Student: The target is a bacterial gamma-butyrobetaine hydroxylase-like N-terminal domain-containing protein: MQAKSIQRTADGIQIEWQDGHLSVYTAEYLRRACPCAVCKEVPERVTTGFLPAADFSGRKIDILKATPVGWYALQFTFSDGHETGIYSYELLRGICLCAKCRSP

The starting nanobody is: QVQLQESGGGVVGPGGSLRLACAFSGRTSSIDSVAWFRQTPGEERDFVAAIEWSDGSTSYGDFVEGRFTITRDNAKNTVNLQMNFLKPEDTADYYCAAMDYYDGFHYKFYWGQGTQVTVSS

The predicted pose of the binder on its target:
Amino acid sequence: MQAKSIQRTADGIQIEWQDGHLSVYTAEYLRRACPCAVCKEVPERVTTGFLPAADFSGRKIDILKATPVGWYALQFTFSDGHETGIYSYELLRGICLCAKCRSP
Amino acid sequence: QVQLQESGGGVVGPGGSLRLACAFSGRTSSIDSVAWFRQTPGEERDFVAAIEWSDGSTSYGDFVEGRFTITRDNAKNTVNLQMNFLKPEDTADYYCAAMDYYDGFHYKFYWGQGTQVTVSS
């Protein structure tokens, strides 16, 4: 799975893929989808397409930085200080919510 | 805008060698990394090798098994892939790619059109 470009949006990021597909992600959605070991212990899984309401009361979640990890992944730095998730491009494409990605 | 052009592909027997070259043109000042990928029909592109612009460090896909070497030639503005001990499973289109990364958030990936490598028994 290969990206063509990654750009900041008002609420998060967008990824244009080499196949021409466009994925748009909010910072909050990505924060809830974090694949790190601590975040994987959340009772509900990202694969259900529905995350429990995180206790972000009074805090807006932003992405402060998106850092490349080799040629296979991104590491995000979130405004709550969380930066331990490594998001592979395969993972990012798999959590795209657009109609073409055929979310179950 | 960066433009990439691969060359050096061809037909070779098993155990043979080829040297691929990726030539860059256009605005190259923000290139962070260059890589080689390969693709067979109906498959996604597989990572072959990468070289980092800042420190020259290299990385390789597991299937390379020490047989390939990526190098940078600043004078010729090229990145080369020396491929030794070629096997039939190395038959693929080989693509070079450049990662243009410049502000901690924005990335652009440039790809060449590919060069065919065929290892025939």
């Amino acid at each position: 799975m290969q990206a063509k470009s990654i750009q900041r949006t008002a609420d998060g990021i967008q990824i244009e893929w080499q196949d021409g597909h466009l994925s748009v992600y909010t910072a909050e959605y990505l924060r809830r989808a974090c694949p790190c070991a601590v975040c994987k212990e959340v009772p509900e899984r990202v694969t259900t397409g529905f995350l429990p309401a995180a206790d972000f009361s009074g805090r807006k979640i932003d992405i402060l930085k998106a850092t490349p990890v080799g040629w296979y992944a991104l590491q995000f730095t979130f405004s709550d200080g969380h930066e331990t998730g490594i998001y592979s491009y395969e993972l990012l494409r798999g959590i795209c919510l657009c109609a073409k990605c055929r979310s179950p | 805008q960066v433009q990439l052009q691969e060359s050096g592909g061809g037909v070779v027997g098993p155990g043979g060698s080829l040297r691929l070259a990726c030539a860059f043109s256009g605005r190259t000042s923000s290139i962070d990394s260059v890589a080689w990928f390969r693709q067979t029909p109906g498959e996604e592109r597989d990572f072959v090798a990468a070289i980092e612009w800042s420190d020259g460090s290299t990385s390789y896909g597991d299937f390379v098994e020490g047989r390939f070497t990526i190098t940078r030639d600043n004078a010729k503005n090229t990145v080369n892939l020396q491929m030794n001990f070629l096997k039939p499973e190395d038959t693929a289109d080989y693509y070079c790619a450049a990662m243009d990364y410049y502000d901690g958030f924005h990335y652009k990936f440039y790809w060449g059109q590919g060069t065919q490598v065929t290892v025939s028994s």

How does it sit?

Tutor: Structures and binding effects here are computed, not measured. Numbering is sequential along each chain, not by antibody convention. The binder's CDR3 loop makes backbone hydrogen bonds to target strand residues K4, I6 and A66, laying its Y107 against target I6, A66 and P68. Binder S33, A35, F37, F47, A97, M99 and F109 surround W71, on a target loop.

Student: What does D32→Y/Y101→Q/K108→H do?

Tutor: It ranks higher and becomes the incumbent, the design that further edits build on and are compared with. In CDR1, Y32 gains a contact with target P68, which position 101 gives up, while H108 settles against target S5. Either new ring contact could help.

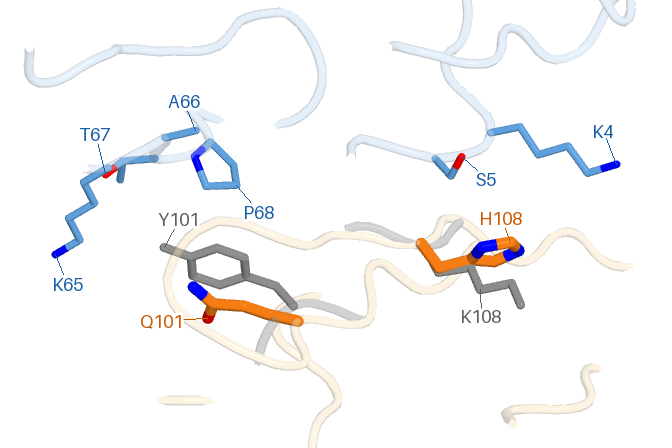
K108→H/Y101→Q near target S5 and P68, with old side chains gray, new ones orange and target residues blue. In every panel, a dashed line is a polar contact in that particular model; a bond that most other predictions lack is treated as absent in the text.

Student: How about S33→V/F105→Q/Y107→K?

Tutor: That ranks far lower, with no reliable placement. It removes the hydroxyl bonded to target W71 and the rings covering target I13, I63 and I6, so lost hydrogen bonding and nonpolar packing are both suspects.

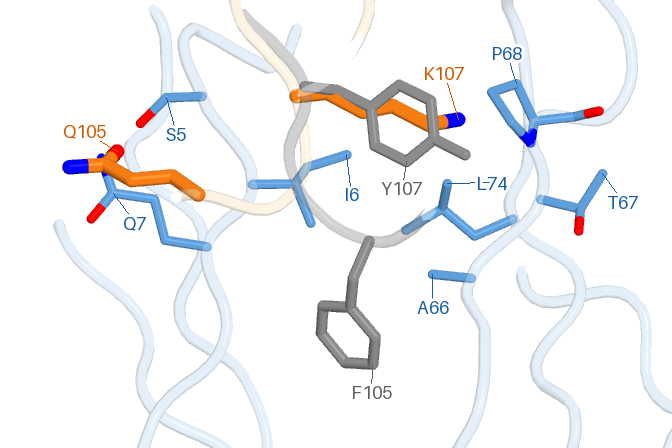
F105→Q/Y107→K, overlaid on the earlier pose, near target I6, A66 and P68.

Student: And M99→I/G104→L?

Tutor: This pair is expected to enhance affinity and is carried forward. I99 keeps methionine's contacts with target P68 and W71. L104 retains the backbone bond to target A66 and adds packing against target K65, whose long hydrocarbon stem plausibly suits leucine.

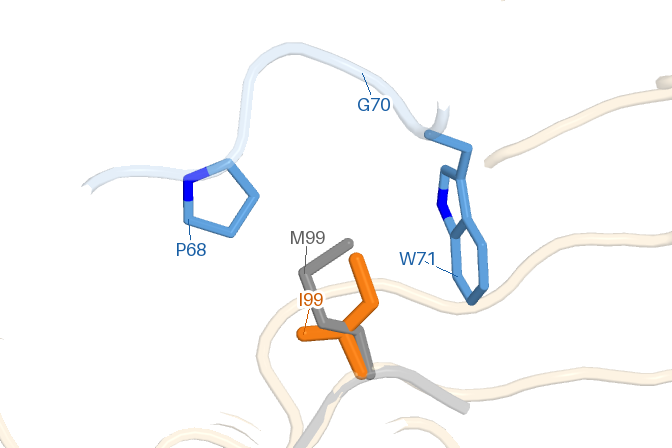
M99→I beside target P68, G70 and W71.

Student: What comes of A98→L/Y107→Q?

Tutor: It ranks lower. Position 98 only grazes target W71 either way. Q107 preserves the hydrogen bonds but stops packing on target A66, and binder I99 loses target P68. New backbone-directed bonds from binder Y32 and Q101 apparently don't compensate.

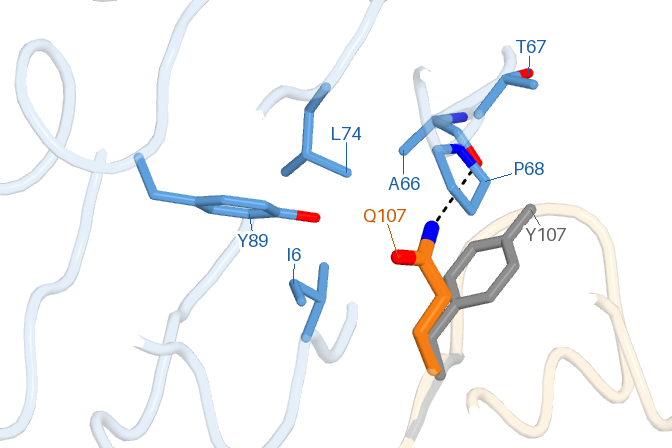
Y107→Q among target I6, A66 and P68.

Student: What about I99→V/H108→S?

Tutor: Reduced affinity is expected. V99 still reaches target W71 but not P68, and S108 hardly meets target S5. Both side chains may simply be too short.

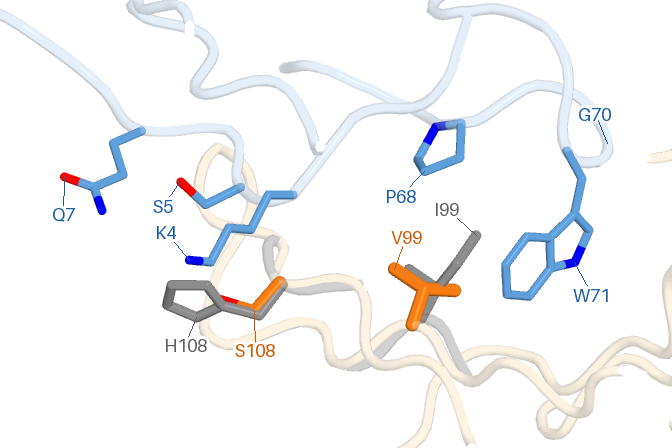
I99→V/H108→S near target S5, P68 and W71.

Student: How does A50→P/Y107→K fare?

Tutor: It ranks far lower, and its position is uncertain. Lysine would bring charge beside nonpolar target I6 and P68. Proline might also distort CDR2, where A50 only brushes target W71.

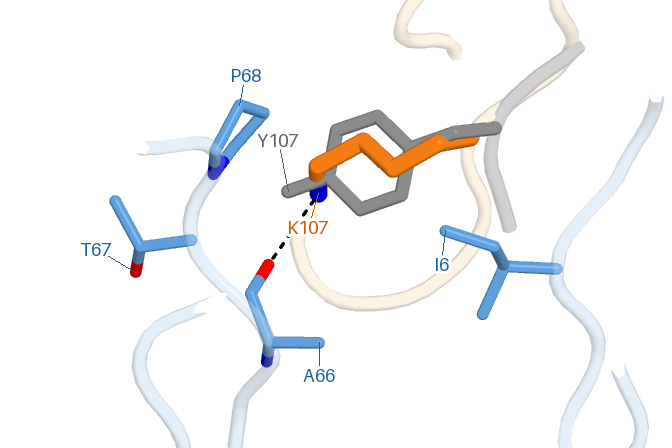
Y107→K beside target I6, A66, T67 and P68.

Student: And a round with H106→F/Y107→F/F109→H?

Tutor: That is expected to reduce affinity sharply. F106 still lies against target Q7. F107 loses the side-chain bond to target A66, while H109 gains a bond to target A3 but leaves target I6. The contacts don't single out a cause.

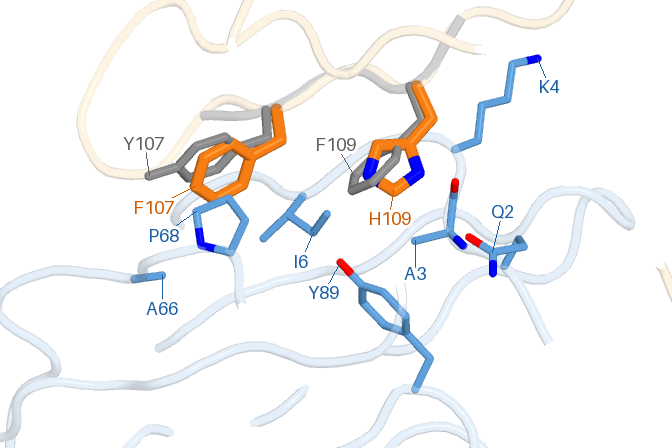
Y107→F/F109→H near target A3, K4, I6 and A66.

Student: What happens with V34→W/A35→I/H108→S?

Tutor: It ranks far lower, without a dependable pose. A35 sits directly against target W71, so isoleucine may crowd that ring. V34 scarcely contacts the target, and tryptophan there might disturb the nanobody's fold. Serine may again weaken the contact with target S5.

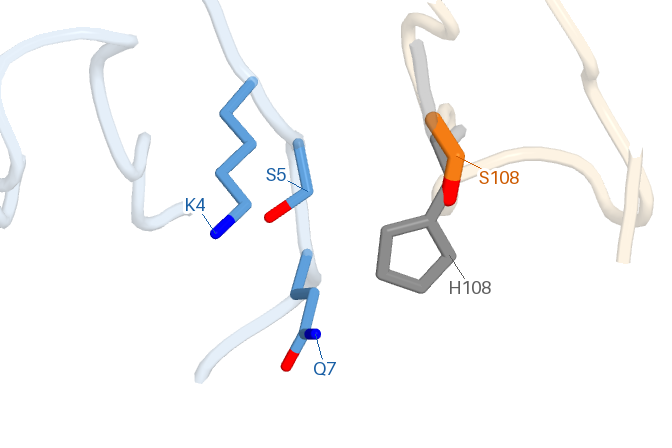
H108→S beside target K4, S5 and Q7.

Student: Y32→D/A35→S/Y107→E?

Tutor: This ranks far lower too, and no clear binding mode emerges. Acids replace rings that rest on target P68, and serine adds polarity beside target W71. Burying those groups against nonpolar surfaces is probably costly.

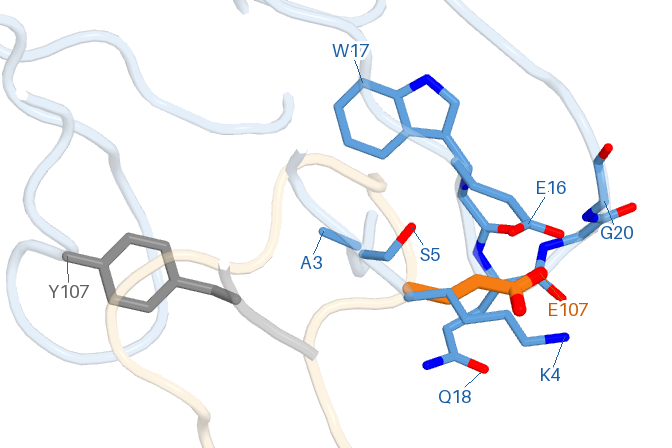
Y107→E, overlaid on the earlier pose, with target K4, S5 and Q18.

Student: What does L104→P/F105→L change?

Tutor: The ranking holds about level, so the incumbent stays. P104 keeps the contacts with target K65 and A66. L105 leaves target I13 but gains a backbone bond to target R8, suggesting that an aromatic ring is optional here.

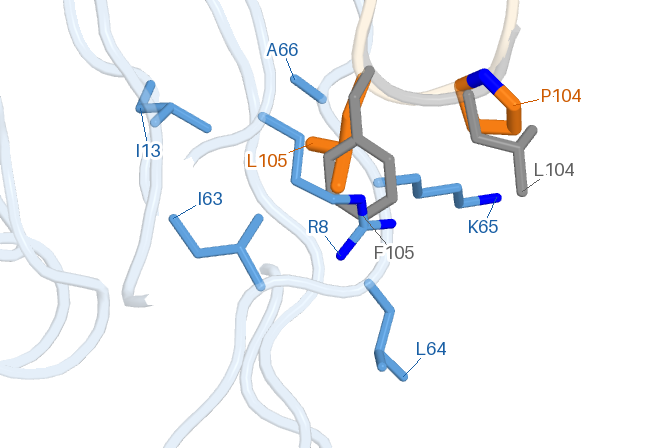
L104→P/F105→L near target R8, I13, K65 and A66.

Student: And S33→A/V34→E/A97→L?

Tutor: A large reduction in affinity is expected, with no trustworthy pose. Alanine cannot make serine's hydrogen bond to target W71, leucine may crowd that ring, and glutamate may bury a charge within the nanobody.

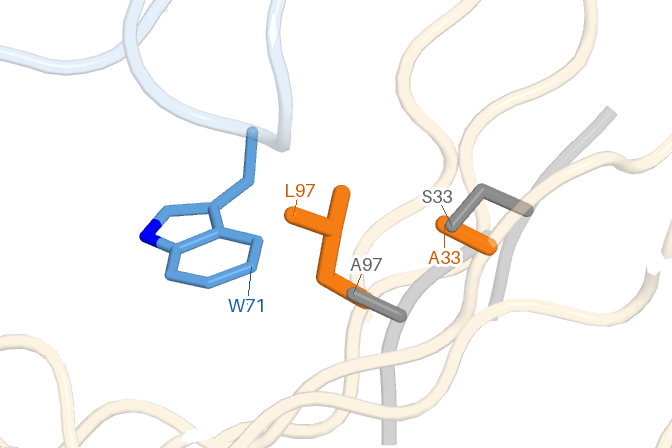
S33→A/A97→L around target W71.

Student: Where does S33→K/L104→V/Y107→F land?

Tutor: It ranks lower. V104 behaves like leucine, but K33 loses the hydrogen bond to target W71, and F107 the one to target A66. Binder Y32 also slips off target P68, and binder F109 off target W71, so the cost may be shared.

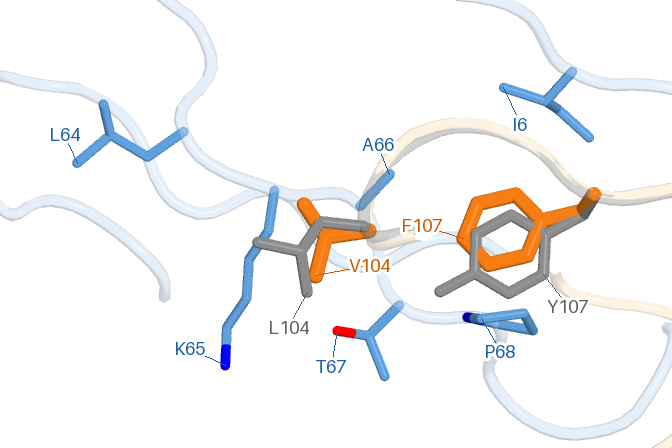
L104→V/Y107→F near target I6, K65, A66 and P68.

Student: How about S33→D/F105→I?

Tutor: Predicted affinity is essentially unchanged, and neither edit is kept. D33 still hydrogen-bonds to target W71, as suits an oxygen acceptor near the indole NH. I105 gives up target I13 but holds phenylalanine's other contacts.

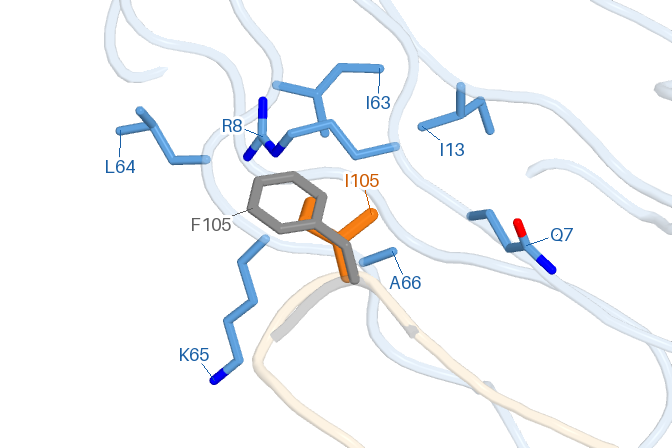
F105→I among target R8, I13, I63 and K65.

Student: What of A97→L/F105→M/F109→D?

Tutor: It ranks far lower and cannot be placed with confidence. Aspartate replaces a ring lying between target A3, K4, I6 and W71, while L97 may again crowd the tryptophan. Given the tolerance at 105, those seem likelier causes than methionine.

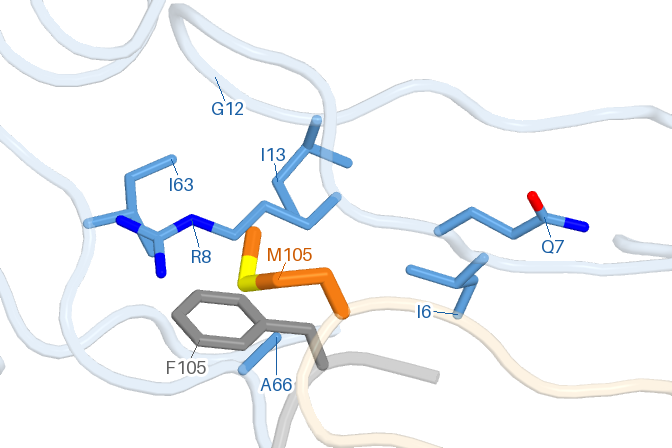
F105→M, overlaid on the earlier pose, near target R8, I13 and I63.

Student: And Y32→F/S33→N?

Tutor: It ranks about the same, leaving the incumbent in place. F32 covers target P68 without tyrosine's hydroxyl, and N33 maintains the bond to target W71. A ring and a short polar partner seem sufficient.

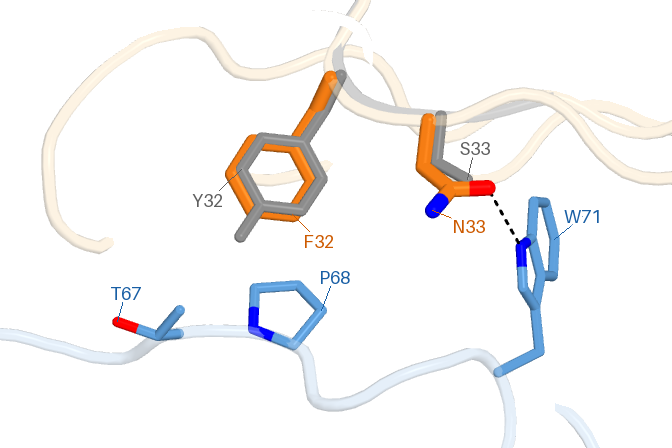
Y32→F/S33→N beside target T67, P68 and W71.

Student: What does S33→L/L104→I/H106→N give?

Tutor: This round ranks lower. L33 touches target G70 and W71 but offers no hydrogen bond, and binder A35 loses that tryptophan. I104 comes off target K65, while N106 trades packing on target Q7 for a bond to the target's R8 backbone. Any of these losses could matter.

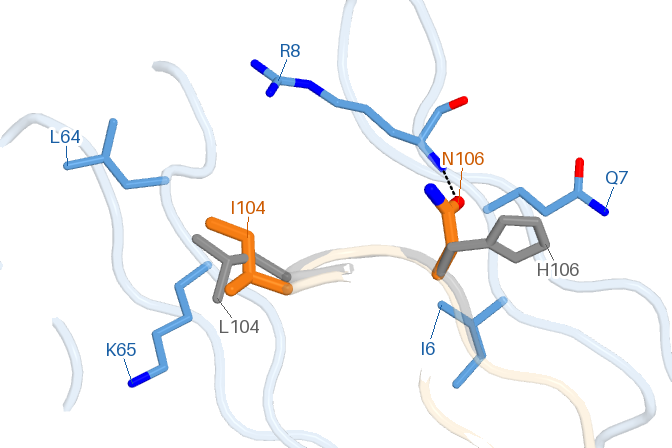
L104→I/H106→N near target Q7, R8 and K65.

Student: A35→M/H106→F?

Tutor: These edits are expected to reduce affinity greatly. F106 stays on target Q7. M35 reaches target G70 and W71, but binder S33 loses both its bond and its packing to that tryptophan. The longer side chain may wedge them apart, though F106 could contribute.

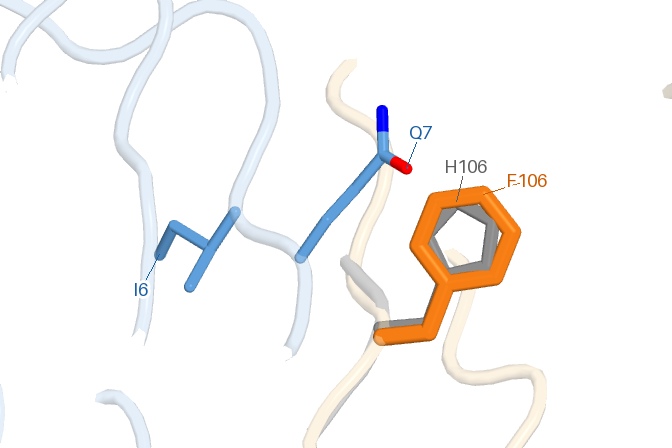
H106→F beside target I6 and Q7.

Student: How does L104→M/F105→N compare?

Tutor: It ranks roughly level and isn't adopted. M104 loses target K65 and A66, and N105 exchanges broad packing for hydrogen bonds with target R8. Those bonds may offset the losses, which include binder Y107's packing on target I6 and A66.

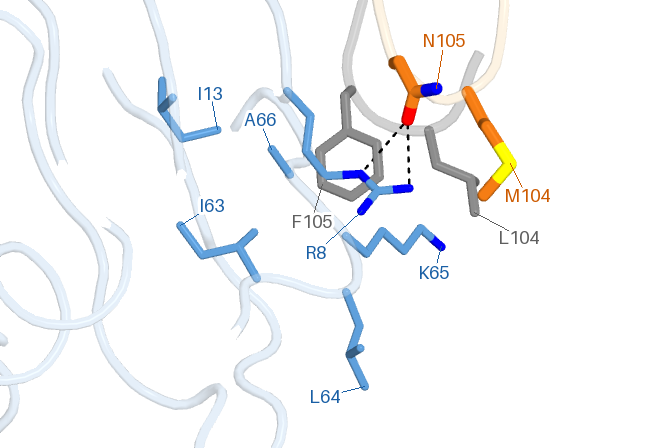
L104→M/F105→N near target R8, K65 and A66.

Student: And F105→I/Y107→I?

Tutor: It ranks higher and becomes the incumbent. I107 keeps the backbone bond to target I6 and the packing on target I6, A66 and P68. Tyrosine's bond to the target's A66 backbone goes, but binder Q101 now supplies one. I105 holds target R8, I63 and K65, shedding I13 and L64. Since F105→I appears earlier in a level round, a good aliphatic fit at 107 is the likelier explanation, though that edit is never made alone.

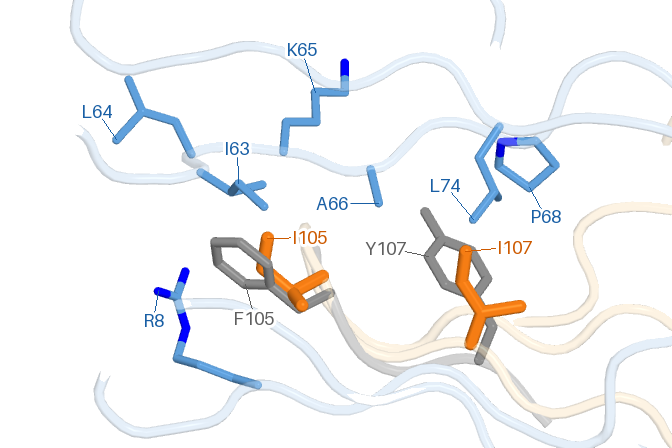
F105→I/Y107→I near target R8, I63, A66 and P68.

Student: Which design is best overall?

Tutor: This one, which ranks far higher than the start and has a confidently predicted interface. It carries D32→Y/M99→I/Y101→Q/G104→L/F105→I/Y107→I/K108→H: QVQLQESGGGVVGPGGSLRLACAFSGRTSSIYSVAWFRQTPGEERDFVAAIEWSDGSTSYGDFVEGRFTITRDNAKNTVNLQMNFLKPEDTADYYCAAIDQYDLIHIHFYWGQGTQVTVSS

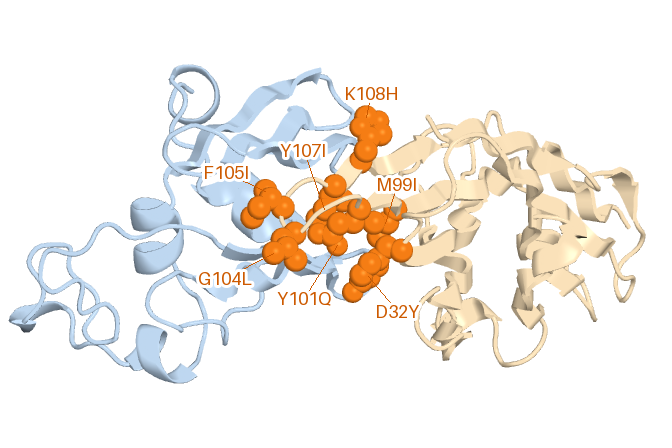
The final complex, with the target pale blue, the binder pale orange and side chains that differ from the start as orange spheres.

Student: So what does this target want from a binder?

Tutor: Because the edits come in groups, preferences at single positions are inferences. The predictions favor a snug pocket around target W71: alanine at binder 35 and 97, a short hydrogen-bonding residue such as serine, aspartate or asparagine at 33, and nonpolar walls from I99 and F109. An aromatic ring at binder 32 covers target P68.

They also favor CDR3 backbone bonds to target K4, I6 and A66, with a hydrophobic side chain at binder 107, preferably isoleucine, and histidine at 108 against target S5. Binder 104 and 105 accept varied chemistry.

The changes to avoid are those recurring in lower-ranked designs or stripping their packing: charge at 107, polar replacements for F109, bulk at 35 or 97, drastic changes at 34, shortening 99 and 108 together, and side chains at 33 that give up the hydrogen bond to target W71.